Antibody mutations against a DUF3572 domain-containing protein

The target was a DUF3572 domain-containing protein from Minwuia sp.

Target sequence (residues named without a prefix): MRDERPTIMALNAVQHIAADEHLLSAFVQQAGVTPAEVRDRIMEPEFQAGVMDFIMGDEQLALDFCAAFGHPPESLKAVRRALPGAGTEYY

Starting Fv (heavy chain H: and light chain L:, each numbered sequentially): VH: QVQLQQSGPDVVRPGVSVKISCKGSGYTFTDYFMHWVKQSHAKSLEWIGVIFPGEGTTKYNQKFKGKAAITVDKSSSTAYLELARLTSEDSAIYYCASSYGQIALEYWGQGTSVTVSS VL: DIVLTQSPATLSVTPGDSVSLSCRASQTLSIFLHWYQQKSHESPRLLIKYASKLESGIPSRFSGSGSGTDFTLSINSVETEDFGMYFCQQNFLLPYTFGAGTKLELK

Predicted starting complex, target first:
């Protein structure tokens, strides 16, 4: 696979969320998942899409994530489009 | 292709500082994190810390805070590791290694041997 | 700090043997466990990332498995070029840590 960017960015997002107790709590509440489910489902494209939706749902969170992991903020939408369910993006 | 070229070996006396360089080529230097790793002998590896060259943000293993300082010069695509107040316990091989997104250490330098002798 | 325990410390084999190297974590890593090979007088080389993804250019006789706390590197039909040290490394939580390594050597 020549373009791993969507998978890598989603994994970075999980790292970012997991490092902050407030973010982790908010994510598991929003997604309706347990911490164990996060671990078990991390490689699922549908789960990765949900992680990116959580990150992108708060502008400051998205900017903080991009700065922490060296991703251009303008790439977030392209990464999201490469994951399942992207056709529902309207903002 | 991608190469991380480190400075040559150092033999130093206790109490001085040393600065190791790592020049990256064959990739966009500011897109990758640069890590430093200590190998005290052929088996024991310790992560020292990381810098993101685009922003200059660093993270350190707490064990090395006050011992190690990681910097970059973006114009020369070079990262540096400075080790302060050296003791015999600092004698090791030091590696730079790059990663995209702080995941795996994809590319490694050849290593720089530091020997602290009295 | 997350401790990674590798076993066995040394594995003596004949070329053509198939082997498995173990790495156990003191707490869950999800899939954030990577494997490196270090031959004598060389830098480490990335083999496997995210527990099971083979790095480009690495022979298919290498494979990784596991998640959570129990991880395995497998080498199907060891070749003479495979002798050396093998390290696991986690990057799930700071500080990032390595196992002590398994030495794969000729019997």

All structures and binding effects described here were predicted by computation, not measured in a laboratory.

1. The first mutant combined H:I103W and L:K49H. In CDR-H3, H:Ile103 had packed against the target's Leu11, while framework L:Lys49 formed a salt bridge with Glu4. The mutant was predicted to bind far more weakly than the starting design and was dropped. It could not be placed reliably on the target, but tryptophan's bulk or the loss of lysine's charge might have been responsible.

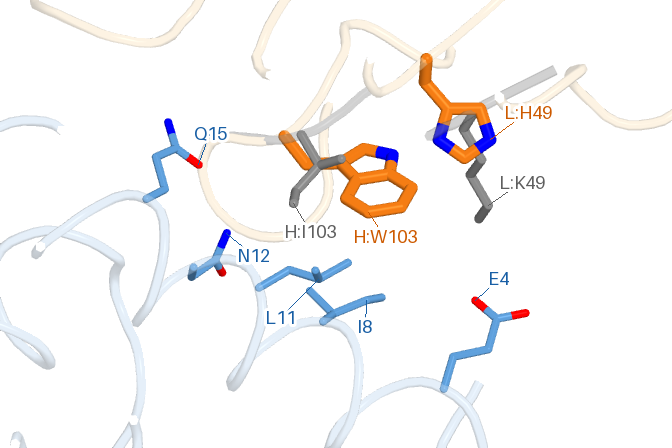
H:I103W and L:K49H near Glu4, Leu11 and Asn12, with old side chains gray, new ones orange and target residues blue. In every panel, a dashed line is a polar contact in that particular model; the text goes by what most predictions agree on, which may be fewer bonds.

2. L:K49Y replaced the same lysine, and L:N91Y replaced a CDR-L3 residue whose backbone hydrogen-bonded to Gln15. Together they were expected to hurt, and neither was kept. The binding geometry was uncertain. Tyrosine could not have supplied the charge that paired with Glu4, though crowding near Gln15 was also possible.

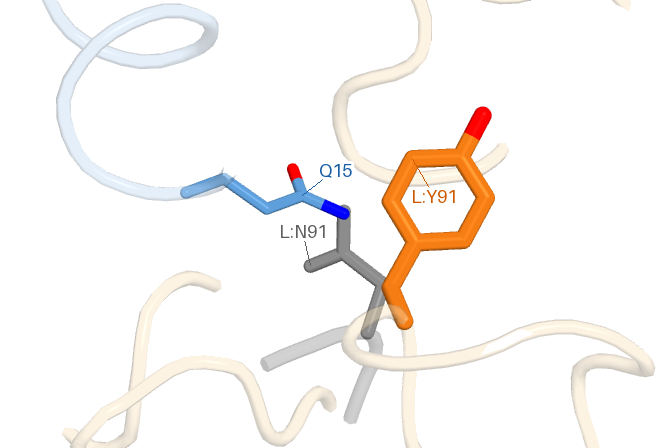
L:N91Y beside the target's Gln15.

3. H:Q102M changed a CDR-H3 residue that grazed Ala68 and Phe69, while L:F32I changed a CDR-L1 ring lying against Leu11, Val14, Gln15 and Ile42. This mutant was less likely to bind, by the model, and was set aside. No dependable complex emerged. Isoleucine may have covered that largely nonpolar patch poorly, but its effect was not separated from methionine's.

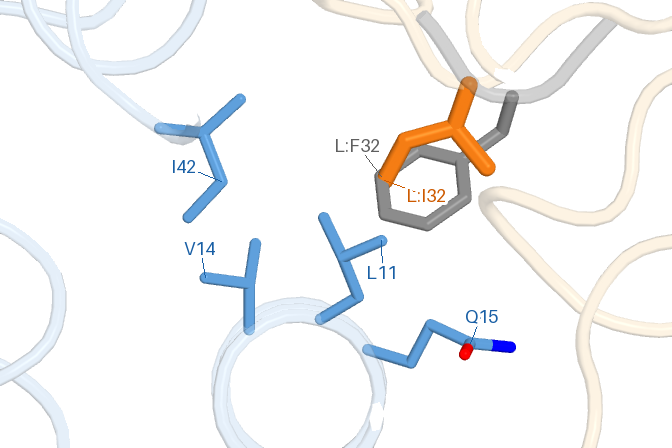
L:F32I with target Leu11, Val14, Gln15 and Ile42.

4. H:I103P alone replaced the isoleucine resting on Leu11. It was predicted to diminish binding, so the starting design stayed. The mutant's position on the target was unresolved; proline restricts the backbone and may have suited this version of the loop poorly.

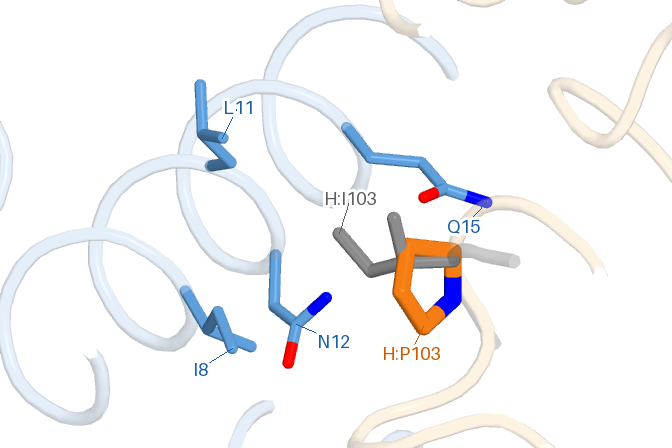
H:I103P near target Ile8, Leu11 and Asn12.

5. H:F52Y added a hydroxyl to the CDR-H2 ring that packed on Gly70. Predicted binding was about the same, and the mutation was not retained. Tyrosine kept the packing and hydrogen-bonded to the Gly70 backbone, perhaps merely replacing bonds that both groups had made with water.

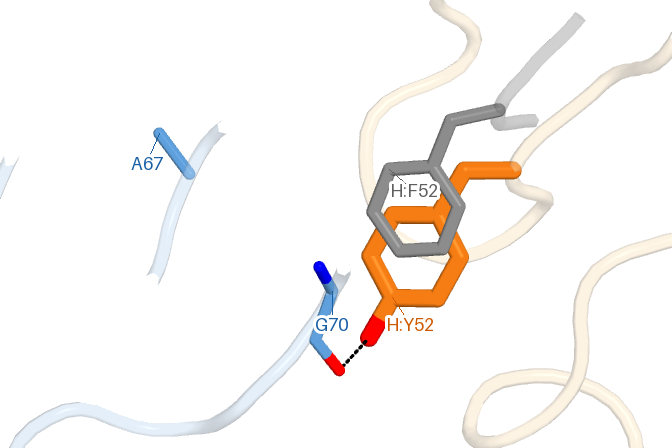
H:F52Y beside target Ala67 and Gly70.

6. H:F52V shrank that ring to valine, and L:S30L replaced a CDR-L1 serine that brushed Arg39 and Ile42. The mutant was expected to be a stronger binder and became the best design so far. H:Val52 only skimmed Gly70, while L:Leu30 lightly touched Val14, Ala18, Val38, Arg39 and Ile42. Leucine plausibly suited this mostly hydrophobic surface, although neither mutation was tested alone.

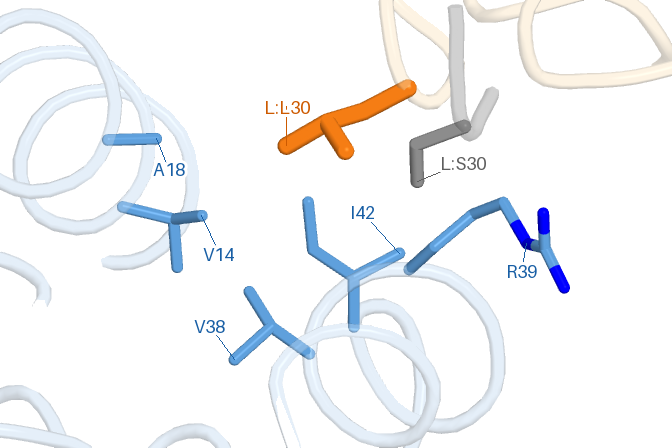
L:S30L among target Val14, Ala18, Val38, Arg39 and Ile42.

7. Next came L:F32S and L:K53R. L:Phe32 had covered Leu11, Gln15 and Ile42, and L:Lys53 in CDR-L2 had made a salt bridge with Glu4. The pair was predicted to diminish binding greatly and was discarded. The model found no convincing placement. Since arginine preserved the charge, exchanging a large ring for a small polar serine seemed the likelier cause.

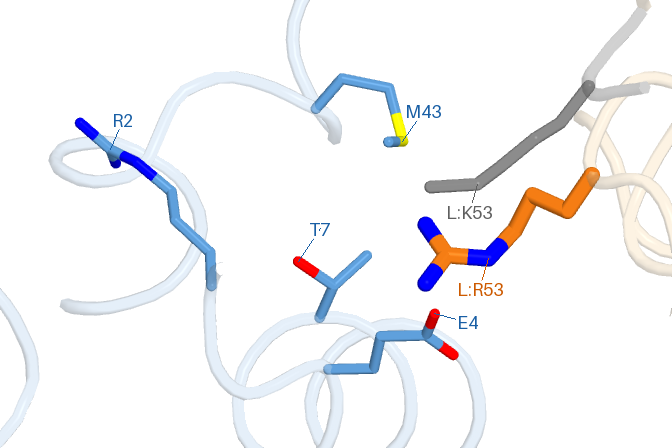
L:K53R near target Arg2, Glu4, Thr7 and Met43.

8. H:Q102G removed a side chain from a residue that now hydrogen-bonded to the Ala68 backbone and packed on Phe69. The mutant was predicted to bind more tightly and became the best design so far. Glycine made no lasting contact, and L:Lys53 lost its salt bridge, but H:Ile103 gained packing on Leu11. Extra room or flexibility may have let CDR-H3 settle more favorably.

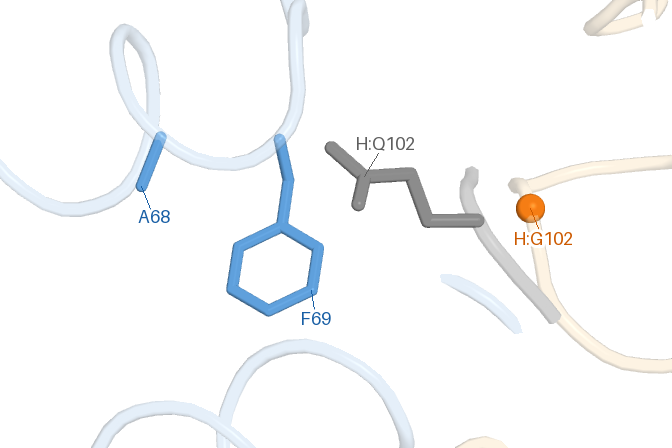
H:Q102G beside target Ala68 and Phe69.

9. H:V52Y enlarged the valine skimming Gly70, and H:Y100D replaced a CDR-H3 tyrosine packed on Arg5 and Ile8. The result was expected to be a weaker binder and was dropped. H:Tyr52 packed on Gly70, and H:Glu106 was no longer close to the like-charged Glu4, but H:Asp100 packed only on Ile8. Losing the ring at H:100 probably outweighed any gains.

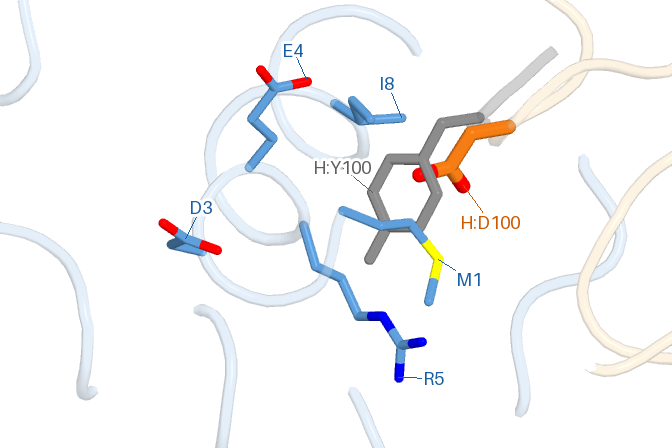
H:Y100D near target Glu4, Arg5 and Ile8.

10. H:Y100D was then paired with H:I103P, replacing residues that packed on Arg5 and Ile8, and on Ile8 and Leu11, respectively. This mutant was far less likely to bind, by the model, and was not kept. Aspartate just grazed Ile8, and proline just grazed Asn12. The unfavorable approach of H:Glu106 to Glu4 again vanished, but the loop had apparently lost much of its hydrophobic grip on the helix.

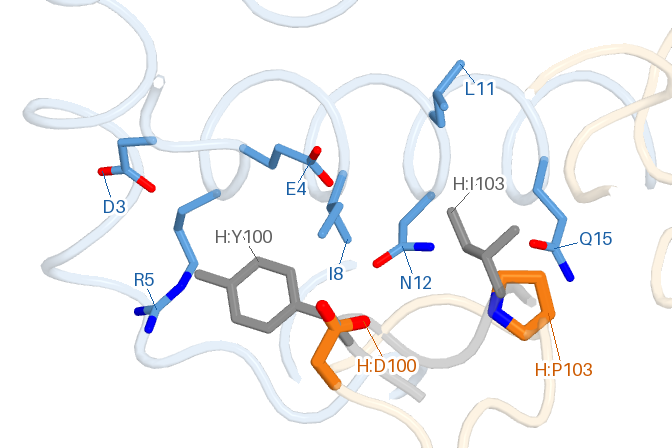
H:Y100D and H:I103P with target Arg5, Ile8, Leu11 and Asn12.

11. H:T58I changed a CDR-H2 residue with no persistent target contact, and H:G101L added a side chain where the CDR-H3 backbone hydrogen-bonded to Asn12. They were predicted to boost binding, giving a new best design so far. H:Leu101 kept that bond and packed on Arg5, Ile8 and His71, while H:Ile58 still made no steady contact. H:Ile103 left Leu11, and H:Glu106 no longer sat near Glu4. Leucine's added packing was the likeliest explanation, though it was not isolated.

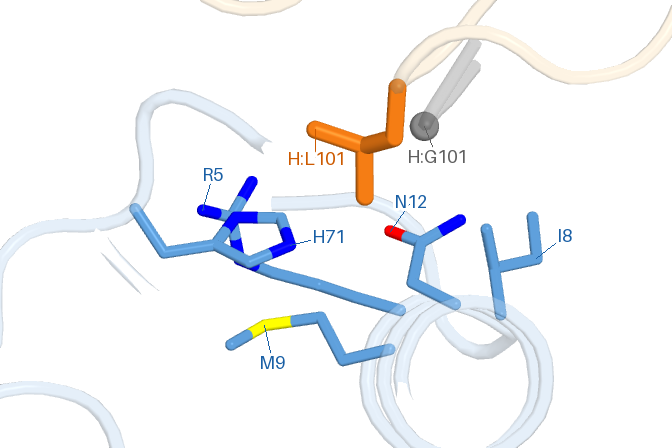
H:G101L among target Arg5, Ile8, Asn12 and His71.

12. H:Y100D was tested alone, removing a ring that now lay against Arg2, Arg5 and Ile8. The mutant was expected to be a much weaker binder and was discarded. H:Asp100 formed a salt bridge with Arg5 and H:Leu101 reached Met9, but H:Asp31 lost its own bridge to Arg5. The charge pair had in effect only moved, which probably could not repay the lost aromatic packing.

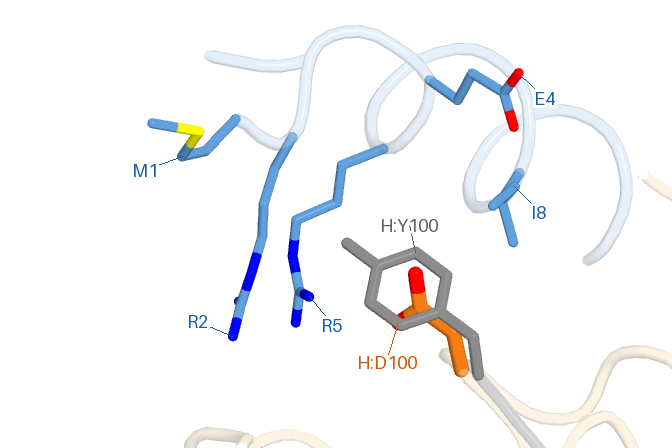
H:Y100D with target Arg2, Arg5 and Ile8.

13. L:I31V shortened a CDR-L1 residue packed on Ile42 and Met43, while L:K53M replaced a lysine that now lacked steady contacts. The mutant was predicted to bind far more weakly and was dropped. Valine held only Ile42, although L:Met53 packed on Glu4 and Met43, and L:Leu30 on Ile42. The H:Asp31 bridge to Arg5 and L:Leu93 packing on Ala19 both disappeared, suggesting a wider shift that neither mutation could be singled out for.

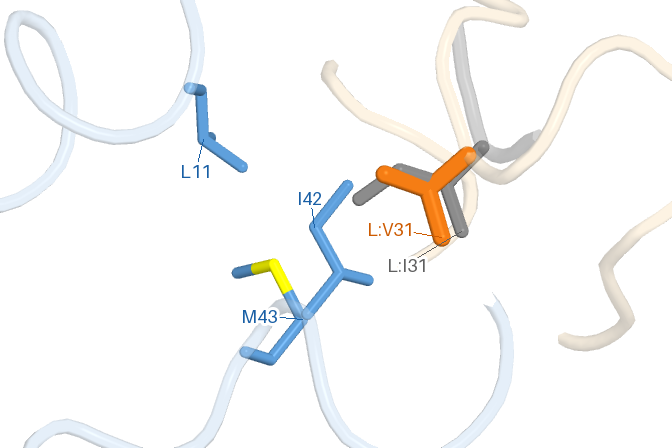
L:I31V near target Leu11, Ile42 and Met43.

14. H:F33L replaced the CDR-H1 ring resting on Phe69, and H:Y100D again replaced the ring on Arg2, Arg5 and Ile8. They were expected to hurt badly and were not kept. Leucine scarcely reached Phe69, aspartate only brushed Arg5 and Ile8, and H:Ile103 lost Ile8. H:Y100D alone had been enough for a large predicted loss, so leucine's share remained unclear.

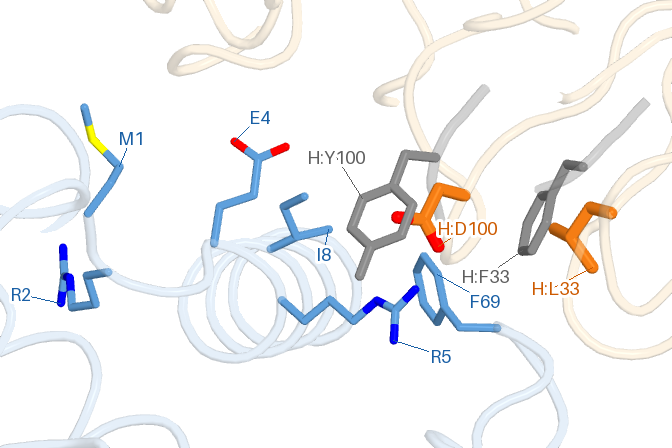
H:Y100D and H:F33L with target Arg2, Arg5, Ile8 and Phe69.

15. H:I103P was revisited, with the isoleucine now packing only on Ile8. Predicted binding was essentially unchanged, and the best design so far stood. Proline also packed on Ile8. Unlike in mutant 4, there was no Leu11 contact to lose, and the neighbors were H:Leu101 and H:Gly102; either difference might explain the tolerance.

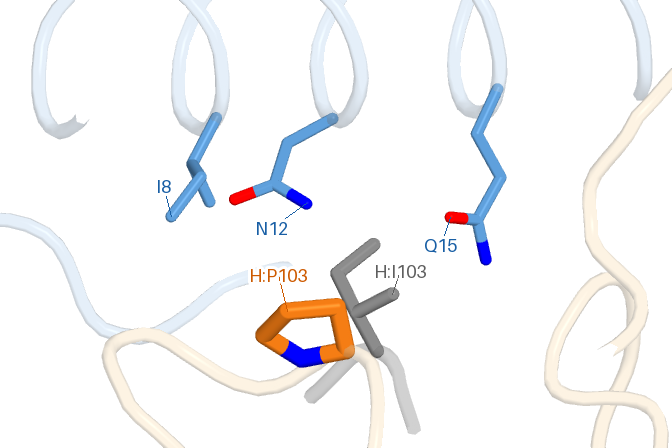
H:I103P near target Ile8, Asn12 and Gln15.

16. H:F33Y added a hydroxyl to the ring on Phe69, and H:E106D shortened a CDR-H3 glutamate salt-bridged to Arg2. The mutant was less likely to bind, by the model, and was set aside. H:Tyr33 kept its packing and hydrogen-bonded to the Phe69 backbone, and H:Tyr107 gained Met1. However, H:Asp106 made no steady contact, so a carboxylate too short to reach Arg2 was a plausible cause.

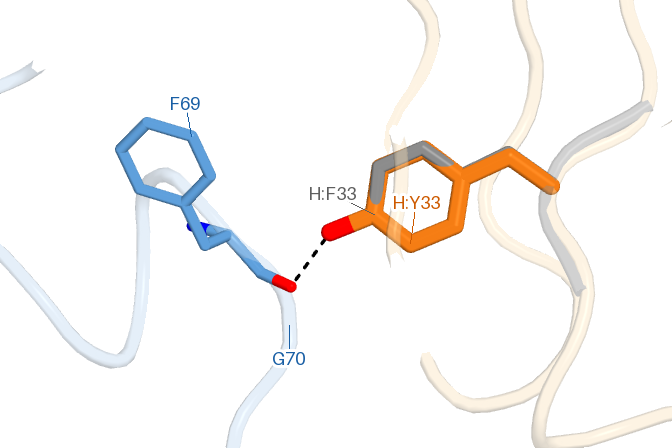
H:F33Y beside target Phe69 and Gly70.

17. L:I31T alone altered the isoleucine on Ile42 and Met43. It was predicted to diminish binding sharply and was discarded. L:Phe32 gained Val14, but threonine, like valine earlier, retained only Ile42. Both results suggested that this position needed a nonpolar side chain long enough to reach Met43.

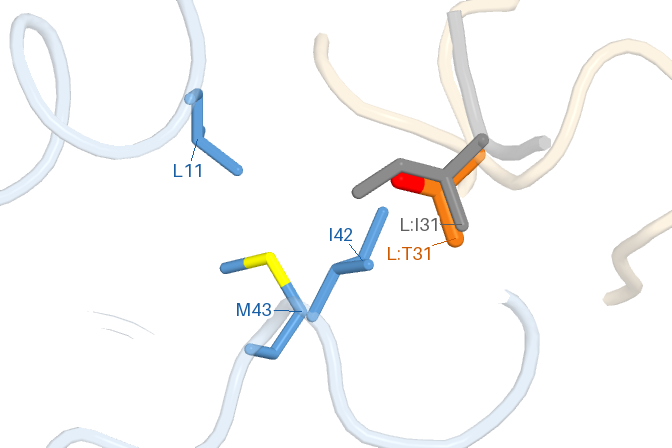
L:I31T near target Leu11, Ile42 and Met43.

Mutant 11 was the best design overall, carrying H:F52V, H:T58I, H:G101L, H:Q102G and L:S30L. It was expected to be a far stronger binder than the start, with moderate confidence in its modelled interface.

Final design: VH: QVQLQQSGPDVVRPGVSVKISCKGSGYTFTDYFMHWVKQSHAKSLEWIGVIVPGEGTIKYNQKFKGKAAITVDKSSSTAYLELARLTSEDSAIYYCASSYLGIALEYWGQGTSVTVSS VL: DIVLTQSPATLSVTPGDSVSLSCRASQTLLIFLHWYQQKSHESPRLLIKYASKLESGIPSRFSGSGSGTDFTLSINSVETEDFGMYFCQQNFLLPYTFGAGTKLELK

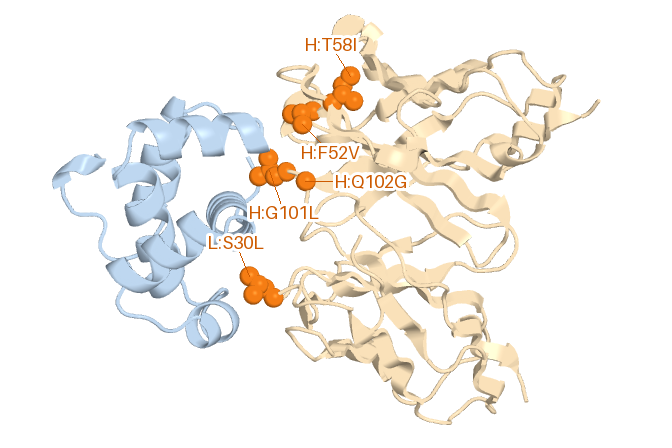
The final complex, with the target pale blue, the binder pale orange and side chains differing from the start as orange spheres.

For this target, the predictions favored nonpolar coverage of its helices. The clearest cases were tyrosine at H:100, over Arg2, Arg5 and Ile8, and isoleucine at L:31, over Ile42 and Met43. Glycine was preferred to glutamine at H:102. Paired mutations gave less direct support for leucine at H:101 and L:30, phenylalanine at L:32 against Leu11, Gln15 and Ile42, and phenylalanine at H:33 against Phe69. They also favored keeping L:Lys49 opposite Glu4 and the longer H:Glu106 opposite Arg2. Backbone hydrogen bonds from H:101 to Asn12 and L:91 to Gln15 persisted in the final design.

The predictions argued against trading the H:100 ring for aspartate, shortening L:31 or shrinking L:32, and proline at H:103 was neutral at best. An added hydrogen bond or salt bridge did not by itself improve predicted binding, especially when it came at the cost of packing.